The target was a bacterial DM2 domain-containing protein.

Target sequence: MNAAFMKALTPSAALAAVVGAAALPRTEVVSKLWAYIKKNGLQDAVNKRNINADAKLKEIFGKAQVTMFELAGLIGKHLK

Starting binder sequence: SAKEKADLFANLLFGFIYIVKNDPNLESSKKDFRMAARIVDYDPKKVEKIVKEAKSPQDLIKGFYNLYQEFVKENQ

Predicted structure:
């Protein structure tokens, strides 16, 4: 695993509300985000590739629902 | 940029792994794999070879991870 892949990255305020403010490697942030999604029942019942926003995720998505593919791009915007 | 594409690729990979581990289904996983590969604009011949040869969702996880490692190596 190369060193850049393990570099601690800082979440935005919106993402920090979900995964915490600590700077963490990308793998940890993405893992925490998906754990939050599962815990709060946010995967759409009909299409589990869609994520329904709660109030916290709405601040990240800017809309009520995104695909898992859109989520990947949104993580990039909110993790530096 | 190559860094942004690598980050997107990694985010897609970890999301894919999570979905497969929590809802393993070969045909759904093939569809997800193809979509993810299209987003990162990966060589469709390599993508279809992996999909055709996969016998389980775990084979797709291995294939996706291998594509990611190849991408990172070629773009460092």
């Amino acid at each position: 695993m190369n060193a850049a892949f393990m570099k601690a990255l800082t979440p935005s305020a919106a993402l920090a509300a979900v995964v915490g403010a600590a700077a963490l490697p990308r793998t940890e942030v993405v893992s925490k985000l998906w754990a939050y999604i599962k815990k709060n029942g946010l995967q759409d019942a009909v299409n589990k590739r869609n994520i329904n926003a709660d109030a916290k995720l709405k601040e990240i998505f800017g809309k009520a629902q995104v695909t898992m593919f859109e989520l990947a791009g949104l993580i990039g915007k909110h993790l530096k | 940029s190559a860094k942004e594409k690598a980050d997107l690729f990694a985010n897609l990979l970890f999301g894919f792994i999570y979905i497969v581990k929590n809802d393993p289904n070969l045909e759904s996983s093939k569809k997800d794999f193809r979509m993810a590969a299209r987003i990162v604009d990966y060589d469709p011949k390599k993508v279809e070879k992996i999909v055709k040869e996969a016998k389980s969702p775990q084979d797709l996880i291995k294939g996706f991870y291998n594509l990611y490692q190849e991408f990172v190596k070629e773009n460092q």

All structures and changes in binding described here were computed, not measured.

## Variant 1: D32Y

Asp32, on binder helix 2, formed a salt bridge with target Arg49 and lay against target Phe69. The swap D32Y was predicted to weaken binding greatly. No reliable pose emerged, but losing the negative charge beside Arg49 was a plausible cause.

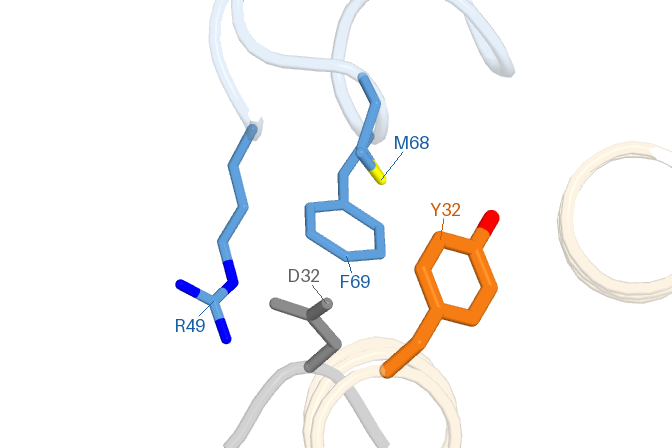
D32Y beside target Arg49, Met68 and Phe69, with the old side chain gray, the new one orange and target residues blue. Each close-up shows one of several predicted models, with close polar atoms joined by dashes; some don't hold up in repeat predictions, and the text doesn't count them.

## Variant 2: M35F and Y68F

These swaps replaced binder Met35 (helix 2), which rested on target Phe69, and binder Tyr68 (helix 4), which rested on target Phe5. Predicted binding weakened sharply. The complex could not be modelled with confidence, leaving unclear whether the rigid ring at 35 or the missing hydroxyl at 68 was responsible.

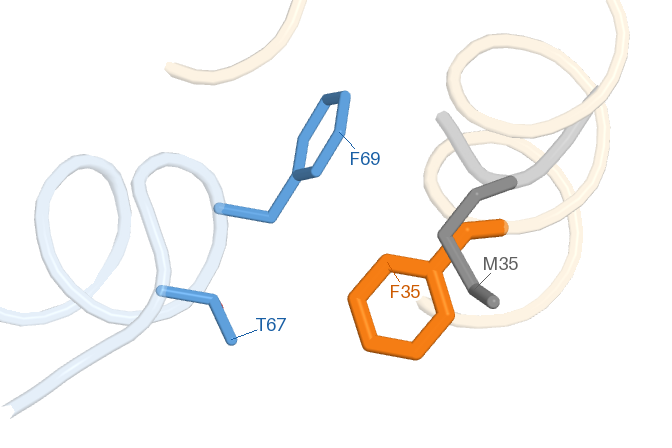
M35F with target Thr67 and Phe69.

## Variant 3: D7V and Y68F

Here Y68F accompanied D7V, which removed the helix 1 aspartate salt-bridged to target Arg26. The pair was predicted to weaken binding severely and gave no dependable pose. Valine cannot form a salt bridge, although Y68F, shared with variant 2, could also have explained the result.

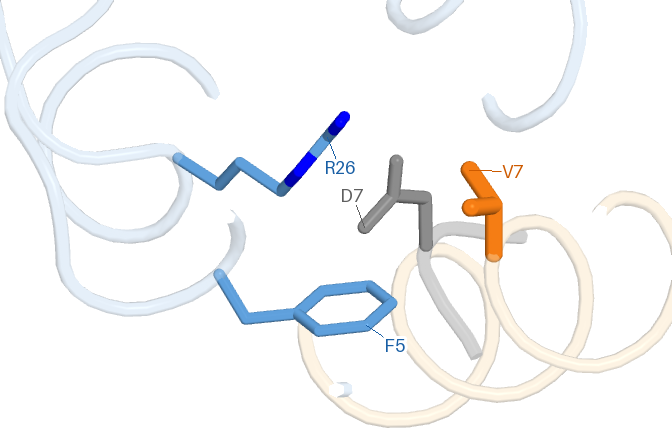
D7V with target Phe5 and Arg26.

## Variant 4: G15S and N22L

On binder helix 1, Gly15 grazed target Trp34 and Met68, while Asn22 hydrogen-bonded to target Lys38. Swapping them for serine and leucine, respectively, weakened predicted binding. Ser15 only brushed target Val30, Trp34, Met68 and Ala72, and Leu22 stayed against Lys38 without the hydrogen bond. That loss, or a hydroxyl placed in nonpolar surroundings, may have been the cost.

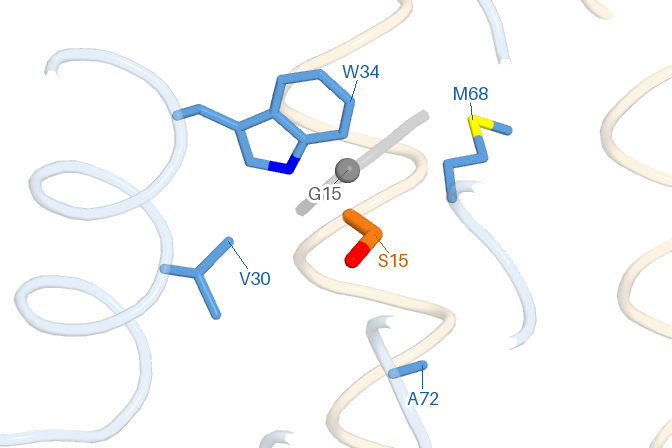
G15S with target Val30, Trp34, Met68 and Ala72.

## Variant 5: F14L

Phe14, on binder helix 1, sat against target Phe5, Thr27 and Val30. On its own, F14L was predicted to strengthen binding greatly, and this variant replaced the starting design as the incumbent. Leu14 kept those partners and added target Arg26. Binder Ala10 also reached target Phe5, while binder Tyr18 left target Lys38. The smaller, still nonpolar side chain probably let the helix settle more snugly.

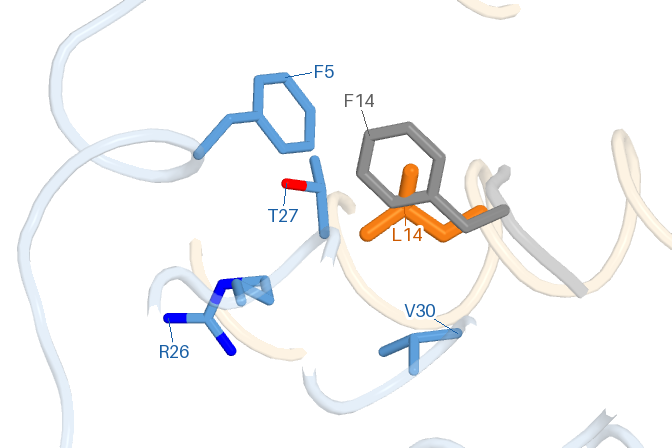
F14L with target Phe5, Arg26, Thr27 and Val30.

## Variant 6: L12Y and I19S

Both swaps fell on binder helix 1, where Leu12 touched target Phe69 and Ala72, and Ile19 touched target Trp34 and Met68. Together they were predicted to weaken binding substantially. Tyr12 traded Ala72 for target Gly73, while Ser19 left Trp34 and hydrogen-bonded to target Arg49. Despite some new contacts elsewhere, binder Leu8 lost its packing on Ala72 and binder Asn11 its hydrogen bond to that residue's backbone, suggesting a displaced helix.

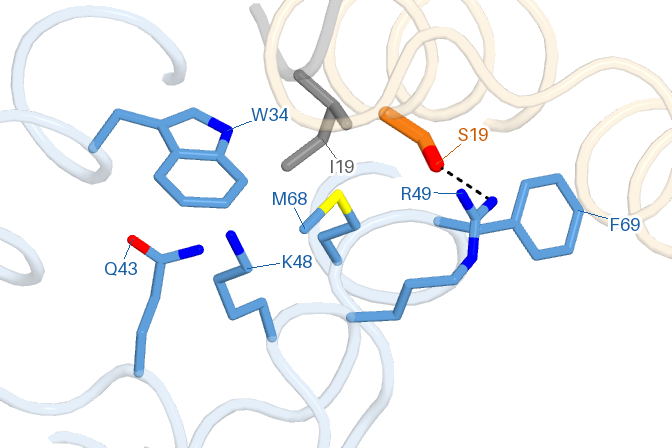
I19S with target Trp34, Arg49, Met68 and Phe69.

## Variant 7: L14H and Y18W

In the incumbent's helix 1, Leu14 nestled among target Phe5, Arg26, Thr27 and Val30, and Tyr18 leaned on target Trp34. With L14H and Y18W, predicted binding weakened drastically. The binder could not be placed reliably. A polar histidine may have suited the site poorly, or tryptophan may have been too bulky.

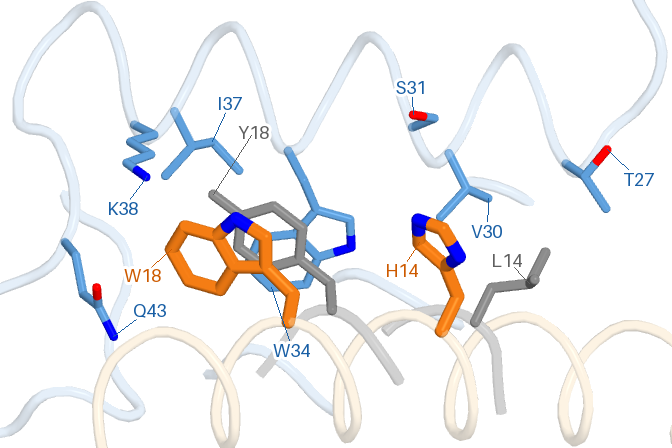
L14H and Y18W with target Thr27, Val30, Ser31, Trp34 and Lys38.

## Variant 8: D7E and N11D

Binder Asp7 paired with target Arg26, and Asn11, a turn along helix 1, hydrogen-bonded to Arg26 and the backbone of target Ala72. The swaps D7E and N11D were predicted to weaken binding greatly. No trustworthy pose resulted. Aspartate lacks the amide needed to donate a hydrogen bond to a backbone carbonyl, a possible cause, although the longer glutamate may also have fitted badly.

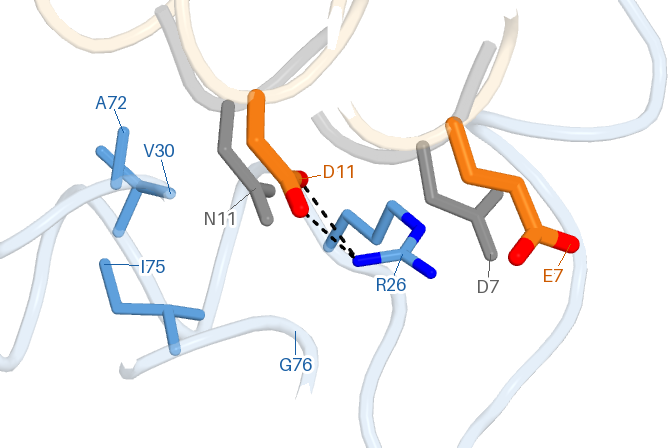
N11D and D7E with target Arg26, Ala72 and Ile75.

## Variant 9: D32Q

D32Q put a neutral amide in place of the helix 2 carboxylate that met target Arg49 and Phe69. A large weakening of binding was predicted. Gln32 hydrogen-bonded to Arg49 and touched target Met68 and Phe69, but the salt bridge was gone. Taken with D32Y, this suggested that charge mattered more here than extra contact.

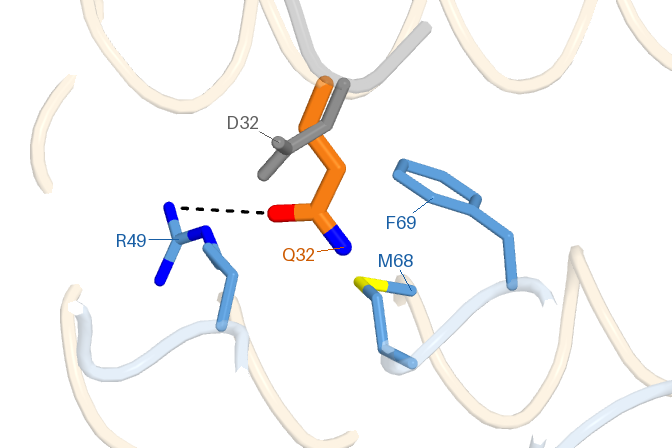
D32Q with target Arg49, Met68 and Phe69.

## Variant 10: D23G and D41G

Two binder loop aspartates became glycine: Asp23, which in the incumbent only skimmed target Lys48 and Arg49, and Asp41, which had no persistent target contact. The combination was predicted to weaken binding sharply. Neither glycine engaged the target, and binder Asp32 slipped off target Phe69. The contacts did not explain so large an effect; looser loops or reduced negative charge might have contributed.

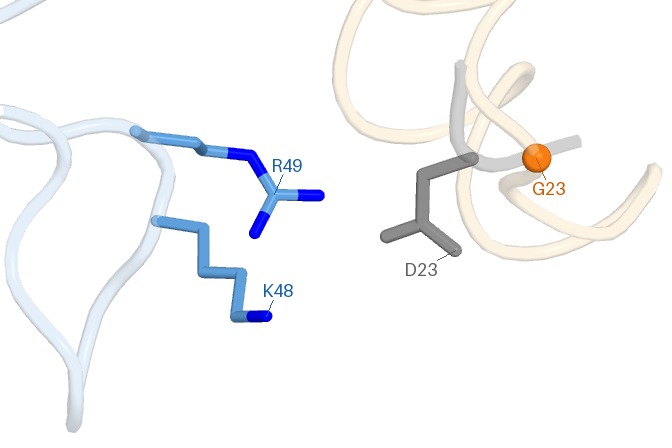
D23G with target Lys48 and Arg49.

## Variant 11: I19M and M35K

Binder Ile19 lay against target Trp34 and Met68, and binder Met35 against target Phe69. Combining I19M with M35K was predicted to strengthen binding, so both swaps entered the incumbent. Met19 retained the old partners and reached target Arg49, while Lys35 still rested on Phe69, presumably through its aliphatic stem. Methionine's longer reach may have helped, but neither swap was tested alone.

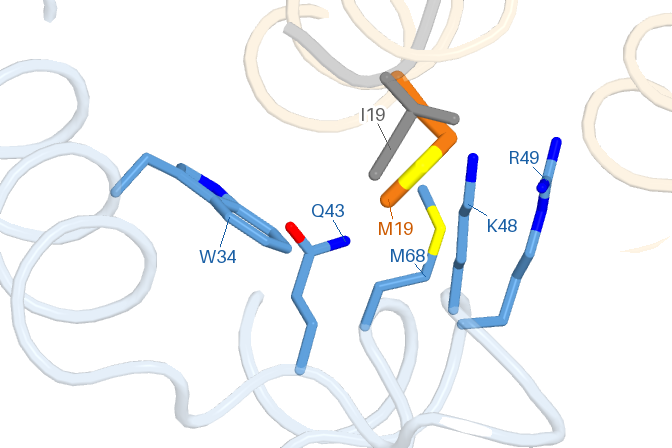
I19M with target Trp34, Arg49 and Met68.

## Variant 12: G15L and N22Q

On the incumbent's helix 1, Gly15 made only glancing contact with target Trp34 and Met68, as did Asn22 with target Lys38 and Lys48. Predicted binding strengthened with G15L and N22Q, and both were carried forward. Leu15 contacted target Val30, Trp34, Met68, Leu71 and Ala72, apparently filling a hydrophobic hollow that glycine had left empty. Gln22 hydrogen-bonded to target Gln43, and binder Tyr18 to target Ser31, so polar contacts may have shared in the gain.

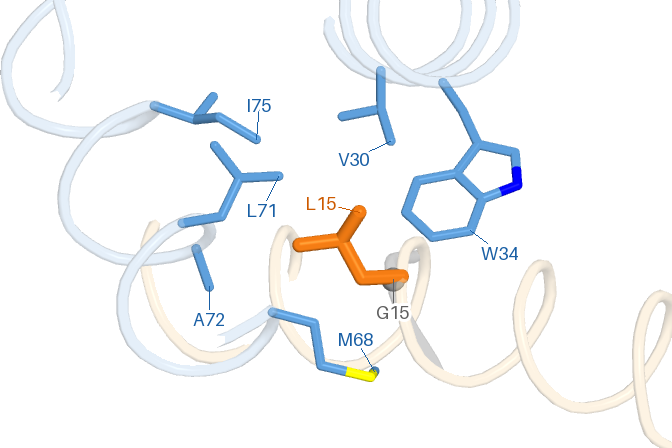
G15L with target Val30, Trp34, Met68, Leu71 and Ala72.

## Variant 13: Q22E

Q22E placed a charge where binder Gln22 hydrogen-bonded to target Gln43. Predicted binding was essentially unchanged, and the incumbent stood. Glu22 kept the hydrogen bond and added a salt bridge to target Lys38, whose benefit may have been offset by the cost of drawing the charges out of water.

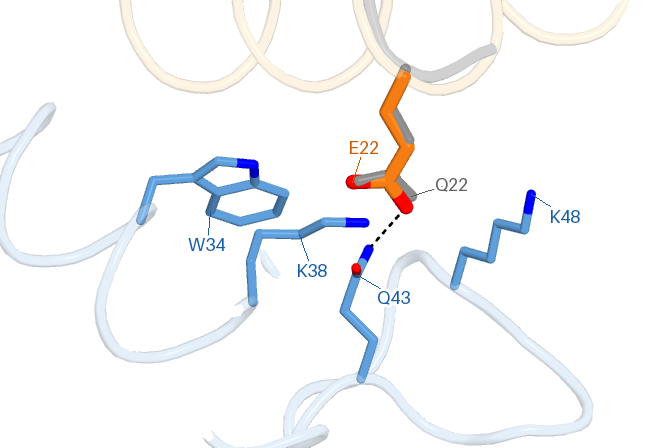
Q22E with target Trp34, Lys38, Gln43 and Lys48.

## Variant 14: Y65W

Tyr65, on binder helix 4, lightly touched target Asn2 and Phe5. Y65W was predicted to leave binding about the same and was not retained. Trp65 made fuller contact with Phe5, perhaps too peripherally to matter.

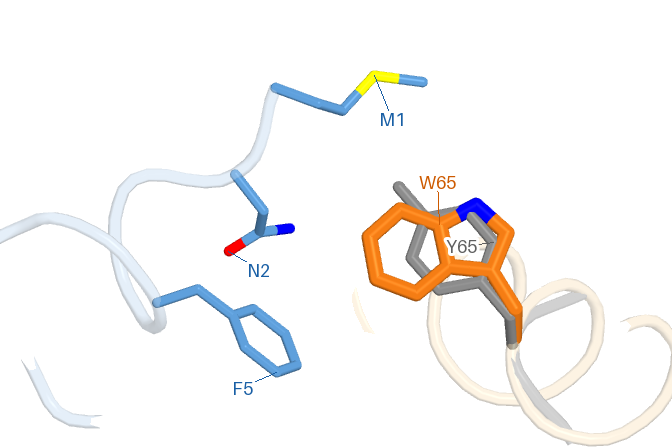
Y65W with target Met1, Asn2 and Phe5.

## Variant 15: M19E and D32Y

Binder Met19 contacted target Trp34, Arg49 and Met68, while binder Asp32 formed a salt bridge to Arg49. The swaps M19E and D32Y were predicted to weaken binding. Glu19 now paired with Arg49, and Tyr32 lay against target Arg49, Met68 and Phe69. However, binder positions 23 and 32 lost their salt bridges, and positions 15 and 19 lost Trp34. The relocated charge seemed insufficient to repay those losses.

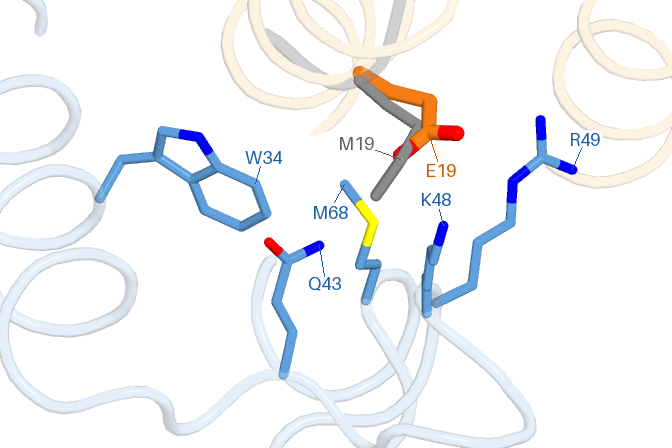
M19E with target Trp34, Arg49 and Met68.

## Variant 16: I39S and Y68T

Binder Ile39 (helix 2) covered target Phe69, and binder Tyr68 (helix 4) covered target Phe5. Shortening them to serine and threonine, respectively, weakened predicted binding. Neither new residue stayed in contact with the target; binder Asp32 also lost Phe69, and binder Asp23 its salt bridge to target Arg49. Small polar side chains probably left the aromatic rings too exposed, although the two effects could not be separated.

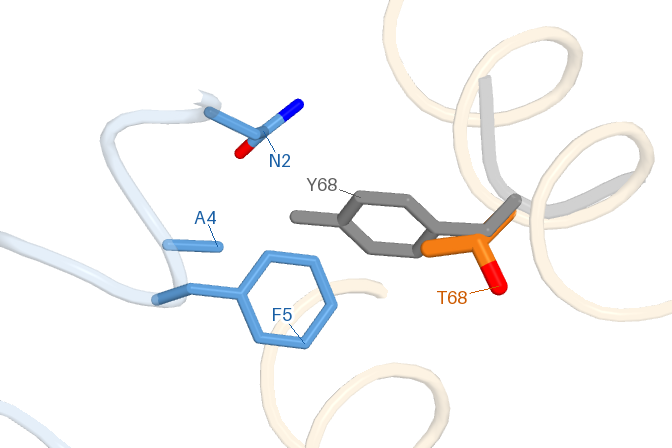
Y68T with target Asn2, Ala4 and Phe5.

## Variant 17: L15M and I39F

Binder Leu15 occupied the hollow by target Val30 and Trp34, and binder Ile39 touched target Phe69. Little change in binding was predicted for L15M with I39F, and the incumbent remained. Met15 kept leucine's partners except Val30, while Phe39 held Phe69 and added target Glu70. Both sites appeared to tolerate other large nonpolar residues, unless opposing effects cancelled.

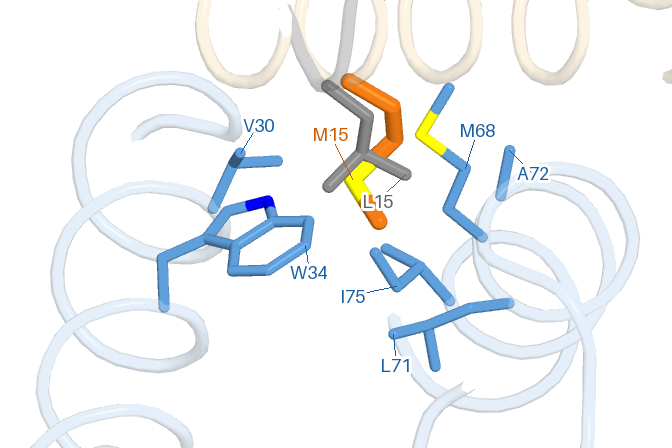
L15M with target Val30, Trp34, Met68, Leu71 and Ala72.

## Final design

The best design overall was variant 12, which carried F14L, G15L, I19M, N22Q and M35K. Together these swaps were predicted to strengthen binding greatly relative to the start, and the interface was modelled with confidence.

Final binder sequence: SAKEKADLFANLLLLFIYMVKQDPNLESSKKDFRKAARIVDYDPKKVEKIVKEAKSPQDLIKGFYNLYQEFVKENQ

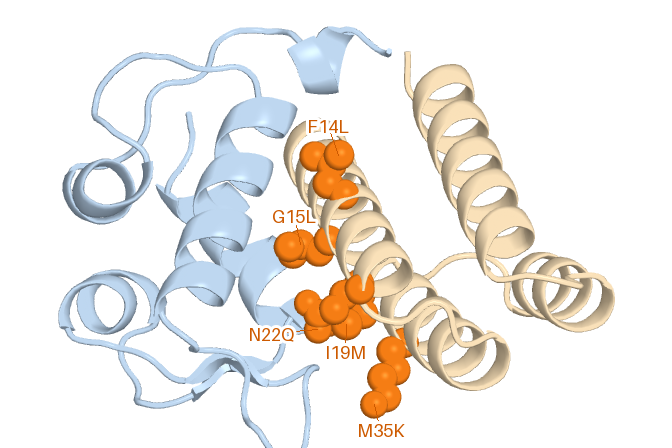
The final complex, with the target pale blue, the binder pale orange and side chains that differ from the start as orange spheres.

## What the predictions favored

The predictions favored a largely nonpolar face on binder helix 1. Leucine at 14, facing target Phe5 and Val30, was the only swap to improve the design alone. The preferred face also had leucine at 8 and 12 against target Ala72, leucine or methionine at 15 in the hydrophobic hollow, and Tyr18 and Met19 against target Trp34.

Polar residues flanked this face. Binder Asp7 and Asn11 engaged target Arg26, and binder Asp23 and Asp32 engaged target Arg49, with the clearest evidence for a negative charge at 32. Position 22 accepted glutamine or glutamate. Sizeable side chains at binder positions 35 and 39 covered target Phe69, and Tyr68 covered target Phe5.

The predictions disfavored neutral replacements for binder Asp32. On the less certain evidence of paired swaps, they also argued against polar residues at 14, 15 or 19, larger aromatics at 12, 18 or 35, serine at 39, glycine at 23 and 41, and changes to Asp7, Asn11 or Tyr68.